The site on the DUF302 domain-containing protein poses a mixed chemical problem. Its mostly helical surface sets alanines, leucines and a methionine beside polar asparagines and an adjacent glutamate and arginine, so a binder meets nonpolar surface, hydrogen-bonding groups and both signs of charge within a small area. The binder here is a nanobody, numbered sequentially along its chain, as is the target. All structures and binding outcomes below are computed predictions, and none comes from an experiment.

Target sequence: MKRLMTAAAAALIAATPALADFEERRSTDDVATVMDRLEAAVNTAGATVFARVNHGAGAVSVDMELVDAELLVFGNPMLGTPALQDDIRAGLMLPLRVLVYADGEGSVITWETPEGMFDGLEIAAEAPYLERMNGALNNLTAAAAGE

Starting nanobody sequence: EVQLLESGGGLVQAGDSLRLSCAASGRTFLIEAMGWFRQAPGKEREFVAAIDLFDGSTYYADSVKGRFTISRDNAKNTVYLQMNSLKPEDTAIYYCAALGLFQSSDRYYPGSYNYWGQGTQVTVSS

Backbone model:
């Protein structure tokens, strides 16, 4: 009689990784200005811009409303290759991505942390490229914000 | 461009202490680490110490461990080298260097560093 499992119906599923894994930075400038600075900073640092996606223009093309929003996709194999060597499935999450979207009087710059981006992969929490990716993202987004 | 300016060199006696500073200016978003190298007359430039600007990790040459301490002030884009228990063999020109984003991760190799200061002379007399 005392071996009935307390099925703790764990509502501990409420901690979604997505909320813990996003960083953001604010700017008083509009989306295009912030994106231009981000692209310039990426190029100056010696990384490659693979794509600049204008989600706002996409919405206009189908007669739908959307706030201004643009995505920059960029990377460098010196930084990305070590992650791919540890788990090739990291290629689903790389190259790095930064989104800028309009919010009120200015813009929000947002990105996924490398730790969150690689969650569920065979990538050690202490892998040195994670700190290098975090630092690069913080530096480049600060430059984009005009900081 | 990133510019590095060393200060704090000079002439001291063996056993004395000296503190070097290196201030980074310009487009400092380009750098992820800073360090110190030294070159004695007739010798190759050798690694002394480095610090990662993102997480504060430190690296030292064996010859200076326990005597030298590298530290940073990110708000001022400045690193410091506290040199204690100086010996005549520490006499050299000390160069500040900075490692750029997306570059080699080898903190010990001078070829990994993209930006260099002009150097400051440290002379330790016996």
């Amino acid at each position: 009689m005392k071996r009935l499992m307390t099925a703790a119906a764990a509502a501990l599923i409420a901690a979604t990784p997505a909320l813990a894994d996003f960083e953001e930075r604010r700017s008083t400038d509009d989306v295009a200005t912030v994106m231009d600075r981000l692209e310039a900073a990426v190029n100056t640092a010696g990384a490659t811009v693979f794509a600049r996606v204008n989600h706002g223009a996409g919405a206009v093309s189908v007669d739908m409303e959307l706030v201004d929003a643009e995505l920059l996709v960029f990377g460098n194999p010196m930084l990305g290759t070590p992650a791919l060597q540890d788990d090739i499935r990291a290629g689903l999450m790389l190259p790095l991505r930064v989104l800028v979207y309009a919010d009120g009087e200015g813009s929000v710059i947002t990105w996924e942390t490398p730790e969150g981006m690689f969650d569920g992969l065979e990538i050690a929490a202490e892998a040195p490229y994670l700190e290098r990716m975090n630092g690069a993202l913080n530096n480049l987004t600060a430059a984009a914000a005009g900081e | 461009e990133v510019q590095l300016l060393e200060s704090g060199g000079g002439l001291v006696q063996a056993g004395d202490s000296l503190r070097l500073s290196c201030a980074a200016s310009g487009r400092t978003f380009l750098i992820e680490a800073m360090g110190w190298f030294r070159q004695a007359p007739g010798k190759e430039r050798e690694f002394v110490a480095a610090i990662d600007l993102f997480d504060g990790s430190t690296y030292y040459a064996d010859s200076v461990k326990g005597r030298f301490t590298i530290s940073r002030d990110n708000a001022k884009n400045t690193v410091y080298l506290q040199m204690n228990s100086l010996k005549p063999e520490d006499t050299a020109i000390y160069y500040c260097a900075a490692l750029g984003l997306f570059q080699s991760s080898d903190r010990y190799y001078p070829g990994s560093y993209n930006y260099w200061g002009q150097g400051t002379q440290v002379t330790v007399s016996s």

Each mutant is compared with the parent sequence, meaning the best design so far.

The first mutant changes nanobody Glu32 to Lys in CDR1 and Phe54 to Tyr in CDR2. Glu32 forms a salt bridge with target Arg132, and Phe54 rests against target Gly135 and Asn139. The variant is dropped, as it is predicted to bind far worse. No reliable complex emerges, plausibly because lysine replaces attraction to Arg132 with repulsion, although the two substitutions are not separated.

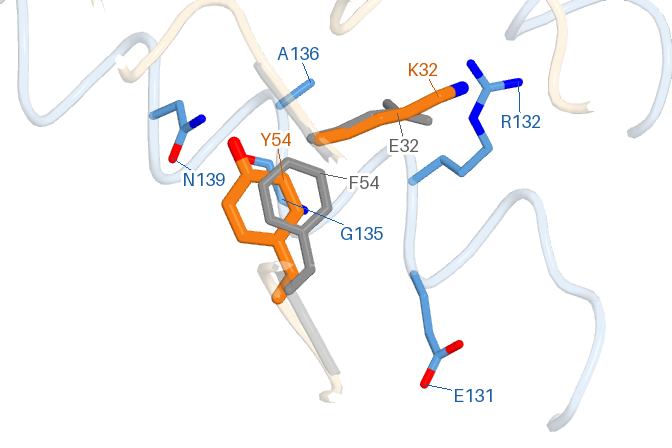
Glu32 to Lys and Phe54 to Tyr, overlaid on the parent pose near target Arg132, Gly135 and Asn139, with old side chains gray, new ones orange and target residues blue. Dashes in these pictures mark polar contacts in a single prediction; a bond that most other predictions lack is treated as absent in the text.

The next mutant combines Ile31 to Gln in CDR1 with Ser105 to Tyr in CDR3. Ile31 makes a backbone hydrogen bond to target Asn139, while Ser105 lies against target Arg132. Predicted binding suffers greatly. The nanobody cannot be placed with confidence, so no contacts are available to explain the loss.

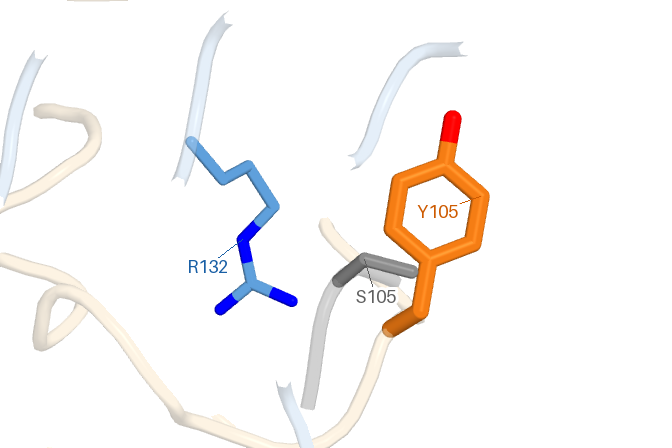
Ser105 to Tyr, overlaid on the parent pose beside target Arg132.

Phe54 to Tyr is then paired with Leu101 to Tyr in CDR3. Phe54 covers target Gly135 and Asn139, and Leu101 meets target Ala136 and Leu140. The prediction flags a loss of affinity. Tyr54 contacts target Asn134, Gly135 and Asn138, hydrogen bonding to the last. Tyr101 lies along the helix and hydrogen bonds to Asn139, and both it and nanobody Gly100 gain backbone hydrogen bonds to target Arg132. Tyr101 does not touch Leu140, however, and the added polar contacts may not repay that lost nonpolar packing.

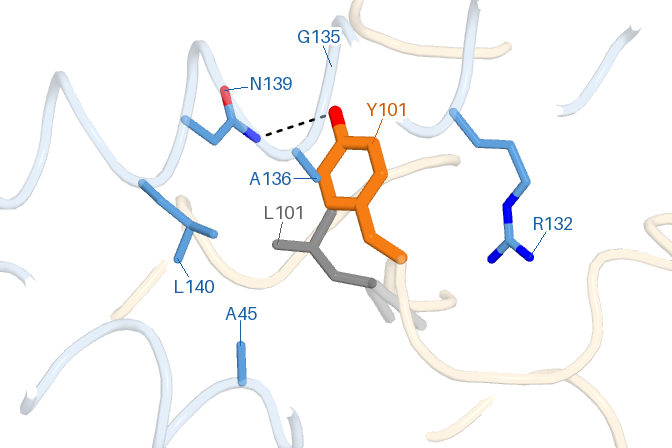
Leu101 to Tyr among target Arg132, Ala136, Asn139 and Leu140.

Another mutant takes Phe29 to Leu in CDR1 and Phe54 to Leu. Phe29 nestles against target Ala41, Asn139, Leu140 and Ala143, with a backbone hydrogen bond to Asn139, and Phe54 touches Gly135 and Asn139. This variant is discarded, with far weaker binding expected. It has no dependable bound arrangement. Leucine keeps the hydrophobicity but may lack the reach and flat face needed at one or both positions.

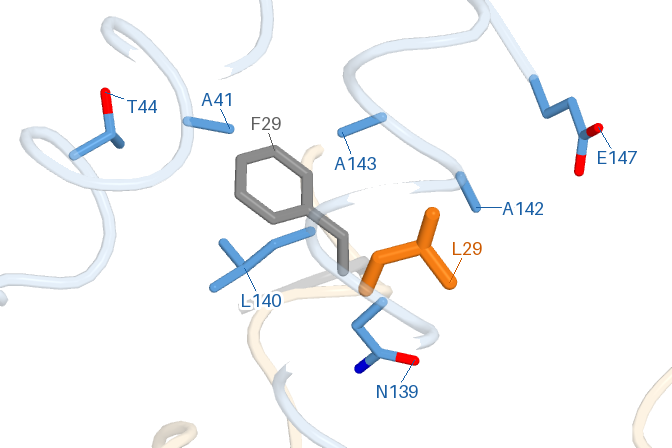
Phe29 to Leu, overlaid on the parent pose near target Ala41, Asn139, Leu140 and Ala143.

Leu30 to Val in CDR1 next accompanies Phe54 to Tyr. Leu30 contacts target Thr44 and Ala45, while Phe54 sits over target Gly135 and Asn139. With this pair, predicted binding improves, and both substitutions enter the parent sequence. Val30 keeps the same partners, and Tyr54 shifts to target Asn134, Gly135 and Asn138. A ring with a polar tip may suit a flat glycine surface bordered by amides, though the valine may also contribute.

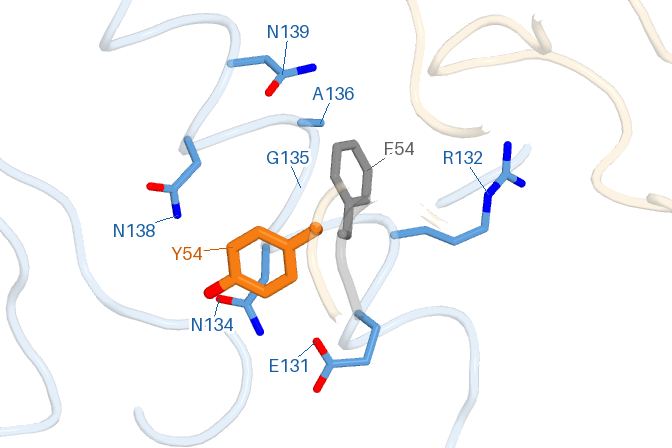
Phe54 to Tyr beside target Asn134, Gly135, Asn138 and Asn139.

A triple mutant carries Arg27 to Pro and Ile31 to Ala in CDR1, with Phe102 to Glu in CDR3. Arg27 touches target Thr44, Ile31 has its backbone bond to target Asn139, and Phe102 sits among target Ala45, Ala47, Asn76, Leu79, Ala136 and Leu140. A large affinity loss is predicted. No credible complex forms, and placing a carboxylate in such nonpolar surroundings is a likely contributor.

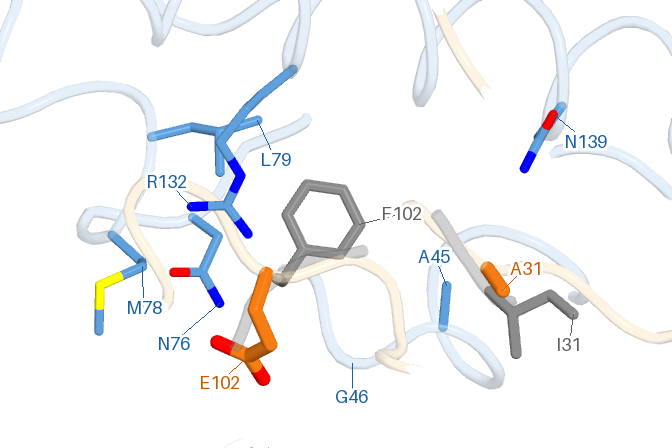
Phe102 to Glu and Ile31 to Ala, overlaid on the parent pose near target Ala45, Asn76, Leu79 and Asn139.

Ile31 to Phe is tried with Ser104 to Leu in CDR3. Ile31 engages target Asn139 through a backbone bond, and Ser104 only grazes target Met78. The variant is set aside, since its modelled binding is far worse. Its placement is uncertain, leaving the cause unresolved.

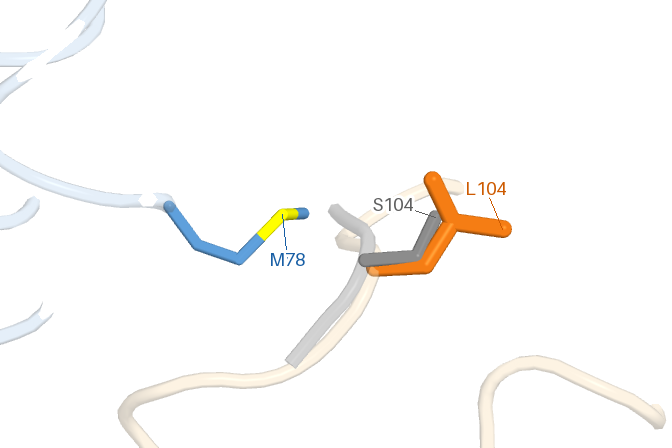
Ser104 to Leu beside target Met78.

The following mutant changes Glu32 to Met and Phe102 to Tyr, altering the salt bridge to target Arg132 and the ring seated near target Leu79 and Leu140. Computed binding suffers severely. No trustworthy bound structure results. Methionine cannot pair with the arginine's charge, and a tyrosine hydroxyl may be costly to bury, so either substitution could be responsible.

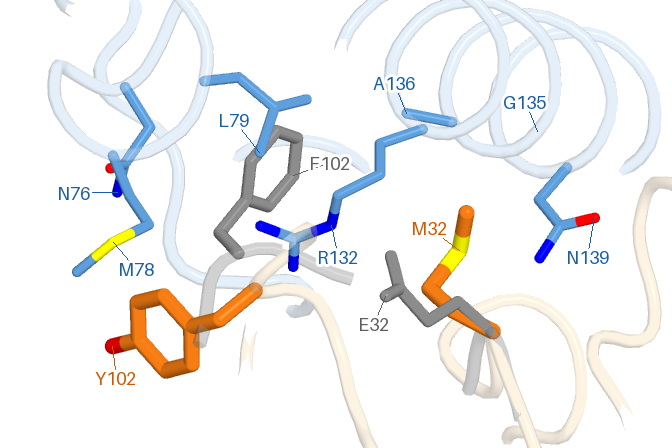
Phe102 to Tyr and Glu32 to Met, overlaid on the parent pose near target Asn76, Leu79 and Arg132.

Within CDR2, Asp52 to Gln is combined with Asp55 to Ser. Asp52 has no persistent partner on the target, whereas Asp55 lies close to the similarly charged target Glu131. The prediction points to an affinity gain, and both substitutions are carried forward. Gln52 and Ser55 now contact Glu131, the serine with a hydrogen bond, and nanobody Glu32 adds packing against target Arg132. Exchanging acids for neutral polar groups probably relieves repulsion from Glu131.

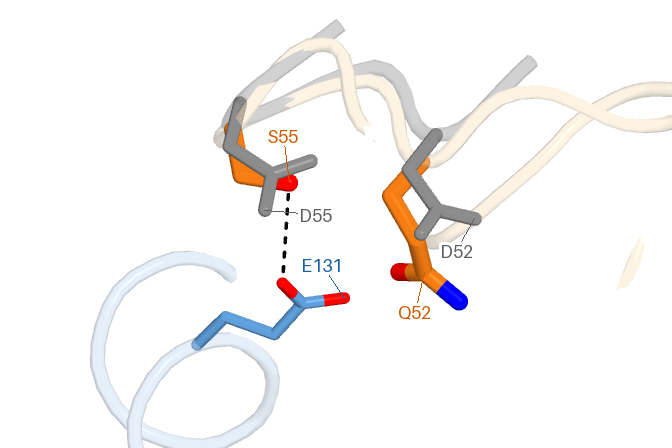
Asp55 to Ser and Asp52 to Gln beside target Glu131.

Tyr54 to Ile comes next, together with Ser105 to Gly. Tyr54 spans target Asn134, Gly135 and Asn138, and Ser105 leans on target Arg132. This variant is dropped for far poorer predicted binding. Ile54 misses Asn134 and Gly105 scarcely reaches Arg132, although nanobody Tyr59 gains a hydrogen bond to target Glu131. Reduced coverage by the smaller residues may outweigh that bond.

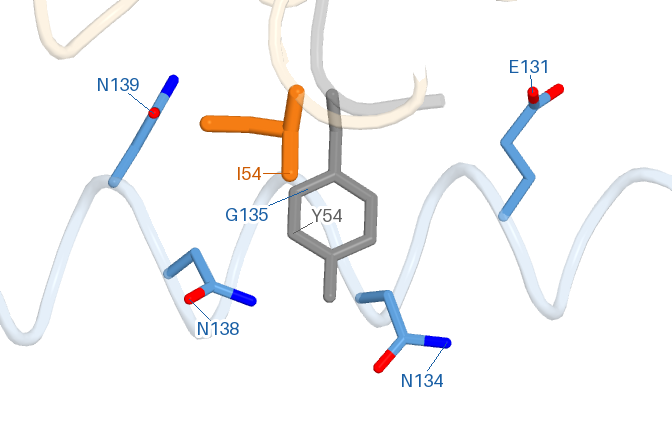
Tyr54 to Ile near target Asn134, Gly135 and Asn138.

A CDR3 mutant takes Phe102 to Val and Ser105 to Leu. Phe102 occupies the target's alanine- and leucine-rich patch, and Ser105 adjoins target Arg132. Here predicted binding falls sharply. Val102 reaches only target Gly46 and Asn76, Leu105 meets target Pro128 and Arg132, and nanobody Leu101 loses target Asn139. Valine appears too short to cover the patch, though its effect is not isolated.

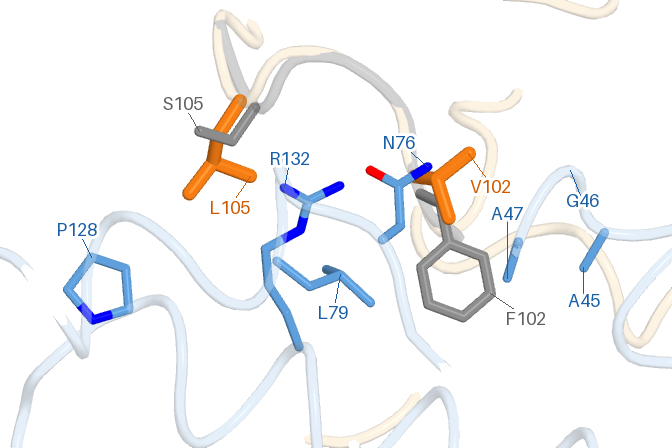
Phe102 to Val and Ser105 to Leu with target Gly46, Asn76, Leu79, Pro128 and Arg132.

Ile31 to Val is paired with Tyr54 to Thr. Ile31 supplies the backbone bond to target Asn139, and Tyr54 lies across target Asn134, Gly135 and Asn138. The calculation flags lower affinity. Val31 preserves the bond, but Thr54 loses Asn134, as isoleucine does. A short branched side chain seems to cover this helix less well than tyrosine.

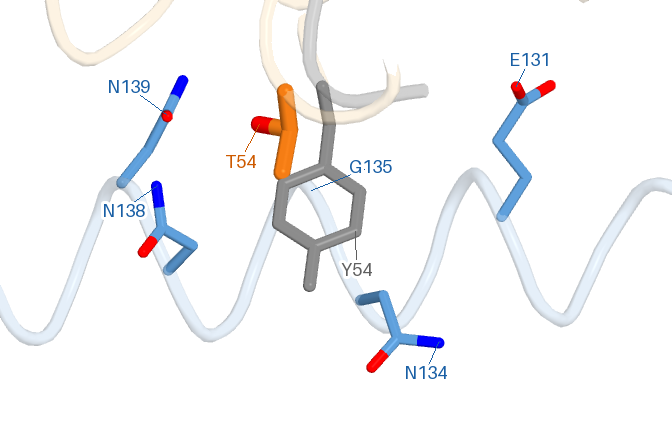
Tyr54 to Thr near target Asn134, Gly135 and Asn138.

The next substitutions are Phe102 to Leu, in the nonpolar patch, and Ser104 to Ile, at the edge of target Met78. The variant is not retained, as it is expected to bind far worse. Leu102 gains a backbone hydrogen bond to target Asn76 but gives up target Ala45 and Leu140. Ile104 settles against Met78, while nanobody Leu101 loses the backbone bond it makes to target Arg132 in the parent sequence. Hydrophobicity alone may not replace the shape of the phenyl ring.

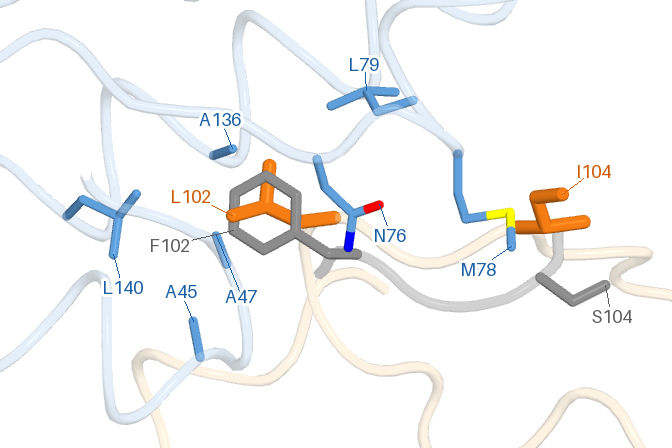
Phe102 to Leu and Ser104 to Ile among target Ala45, Asn76, Met78 and Leu140.

Arg27 to Asn is then combined with Leu101 to Tyr. Arg27 touches target Thr44, and Leu101 contacts target Ala136, Asn139 and Leu140 besides its backbone bond to Arg132. Modelled binding suffers. Asn27 keeps Thr44, while Tyr101 trades Leu140 for packing against Arg132 and Gly135. Nanobody Gly100 gains a backbone bond to Arg132, and Phe102 exchanges target Ala136 for Gly46. In both Tyr101 mutants this position loses Leu140, suggesting that leucine fits better.

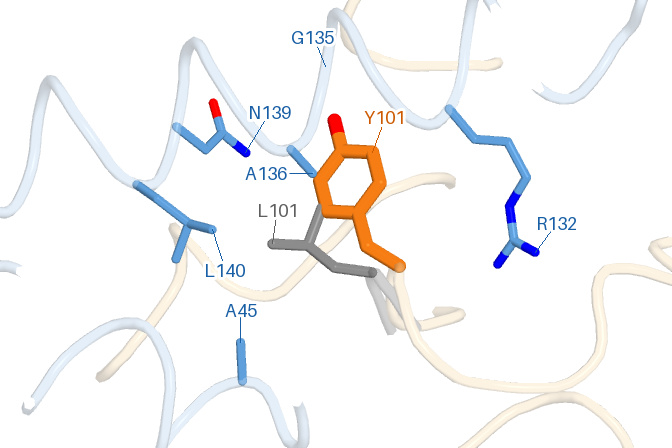
Leu101 to Tyr beside target Arg132, Gly135, Ala136 and Leu140.

Another mutant joins Arg27 to Asn with Gln103 to Gly and Ser104 to Leu in CDR3. Arg27 meets target Thr44, Gln103 makes a backbone bond to target Arg132, and Ser104 brushes target Met78. An affinity gain is predicted, and all three join the parent sequence. Asn27 and Gly103 keep the earlier contacts, and Leu104 only skims Met78 and Arg132, so the contacts do not explain the gain. Tolerance of Leu104 here hints that Phe31 drives the loss in their earlier pairing.

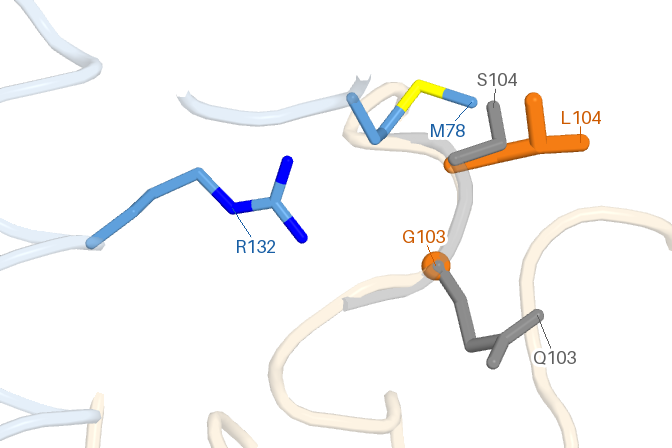
Gln103 to Gly and Ser104 to Leu near target Met78 and Arg132.

Asn27 to Arg, Ser55 to Asp and Leu101 to Pro are made together. Asn27 touches target Thr44, Ser55 hydrogen bonds to target Glu131, and Leu101 engages target Arg132, Ala136, Asn139 and Leu140. The variant is dropped, with much weaker binding predicted. No convincing complex is obtained. Because earlier parent sequences accommodate Arg27 and Asp55, proline is the main suspect, as it restricts the backbone and lacks an amide hydrogen. Renewed repulsion from Glu131 may add to the loss.

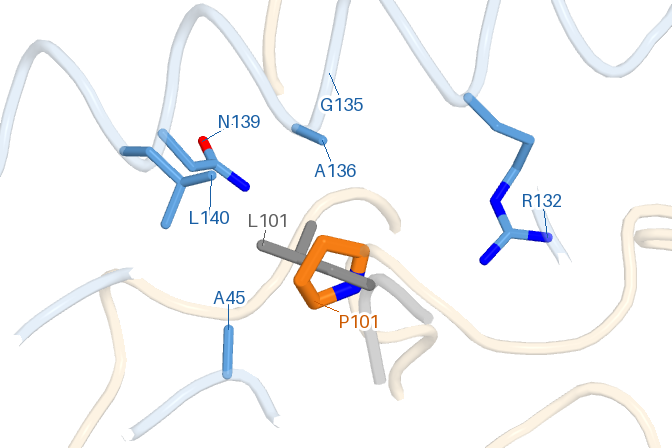
Leu101 to Pro among target Arg132, Ala136, Asn139 and Leu140.

A further mutant carries Glu32 to Ile, Leu101 to Glu and Leu104 to Trp. Glu32 pairs with target Arg132, Leu101 rests on target Ala136, Asn139 and Leu140, and Leu104 lightly contacts target Met78 and Arg132. Predicted binding suffers heavily. The bound geometry is unresolved, but a lost salt bridge, a charge on nonpolar surface and added bulk could each contribute.

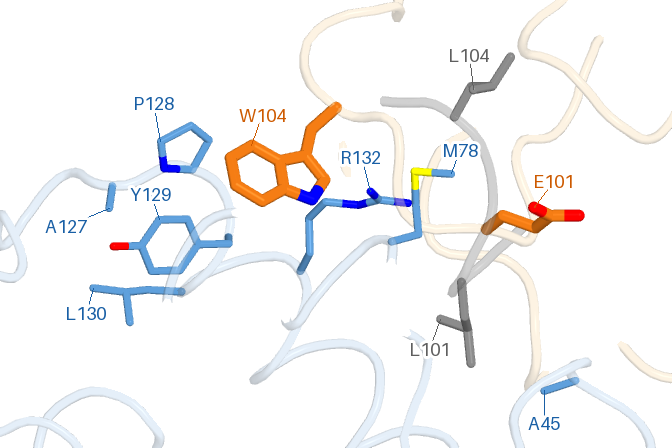
Leu101 to Glu and Leu104 to Trp, overlaid on the parent pose near target Ala45, Met78, Pro128 and Arg132.

The best design overall carries Arg27 to Asn, Leu30 to Val, Asp52 to Gln, Phe54 to Tyr, Asp55 to Ser, Gln103 to Gly and Ser104 to Leu. It is predicted to bind far better than the starting nanobody, with a confidently modelled interface.

Final sequence: EVQLLESGGGLVQAGDSLRLSCAASGNTFVIEAMGWFRQAPGKEREFVAAIQLYSGSTYYADSVKGRFTISRDNAKNTVYLQMNSLKPEDTAIYYCAALGLFGLSDRYYPGSYNYWGQGTQVTVSS

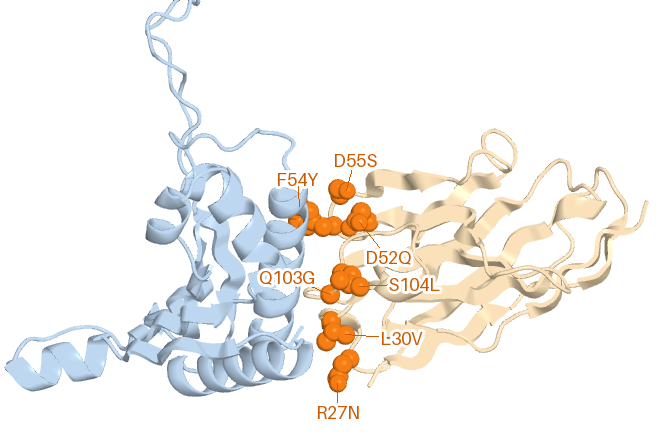
The final complex, with the target pale blue, the nanobody pale orange and side chains that differ from the start as orange spheres.

The predictions favor a binder that covers the target's alanines and leucines with a hydrophobic core of Phe29, Leu101 and Phe102. Around that core they favor an acid at binder position 32 to pair with target Arg132, neutral polar residues at 52 and 55 facing target Glu131, and tyrosine at 54 over target Gly135 and its neighboring asparagines. Backbone hydrogen bonds tie binder positions 29 and 31 to target Asn139, and 101 and 103 to target Arg132. The favored designs also retain Ile31 and Ser105, while positions 27, 30, 103 and 104 accept some change.

The predictions disfavor smaller side chains at 29 and 102, charge or a hydroxyl at 101 and 102, proline at 101, short branched residues at 54, loss of the acid at 32, and acids near target Glu131. Since every mutant carries several substitutions, these preferences remain inferences from combinations.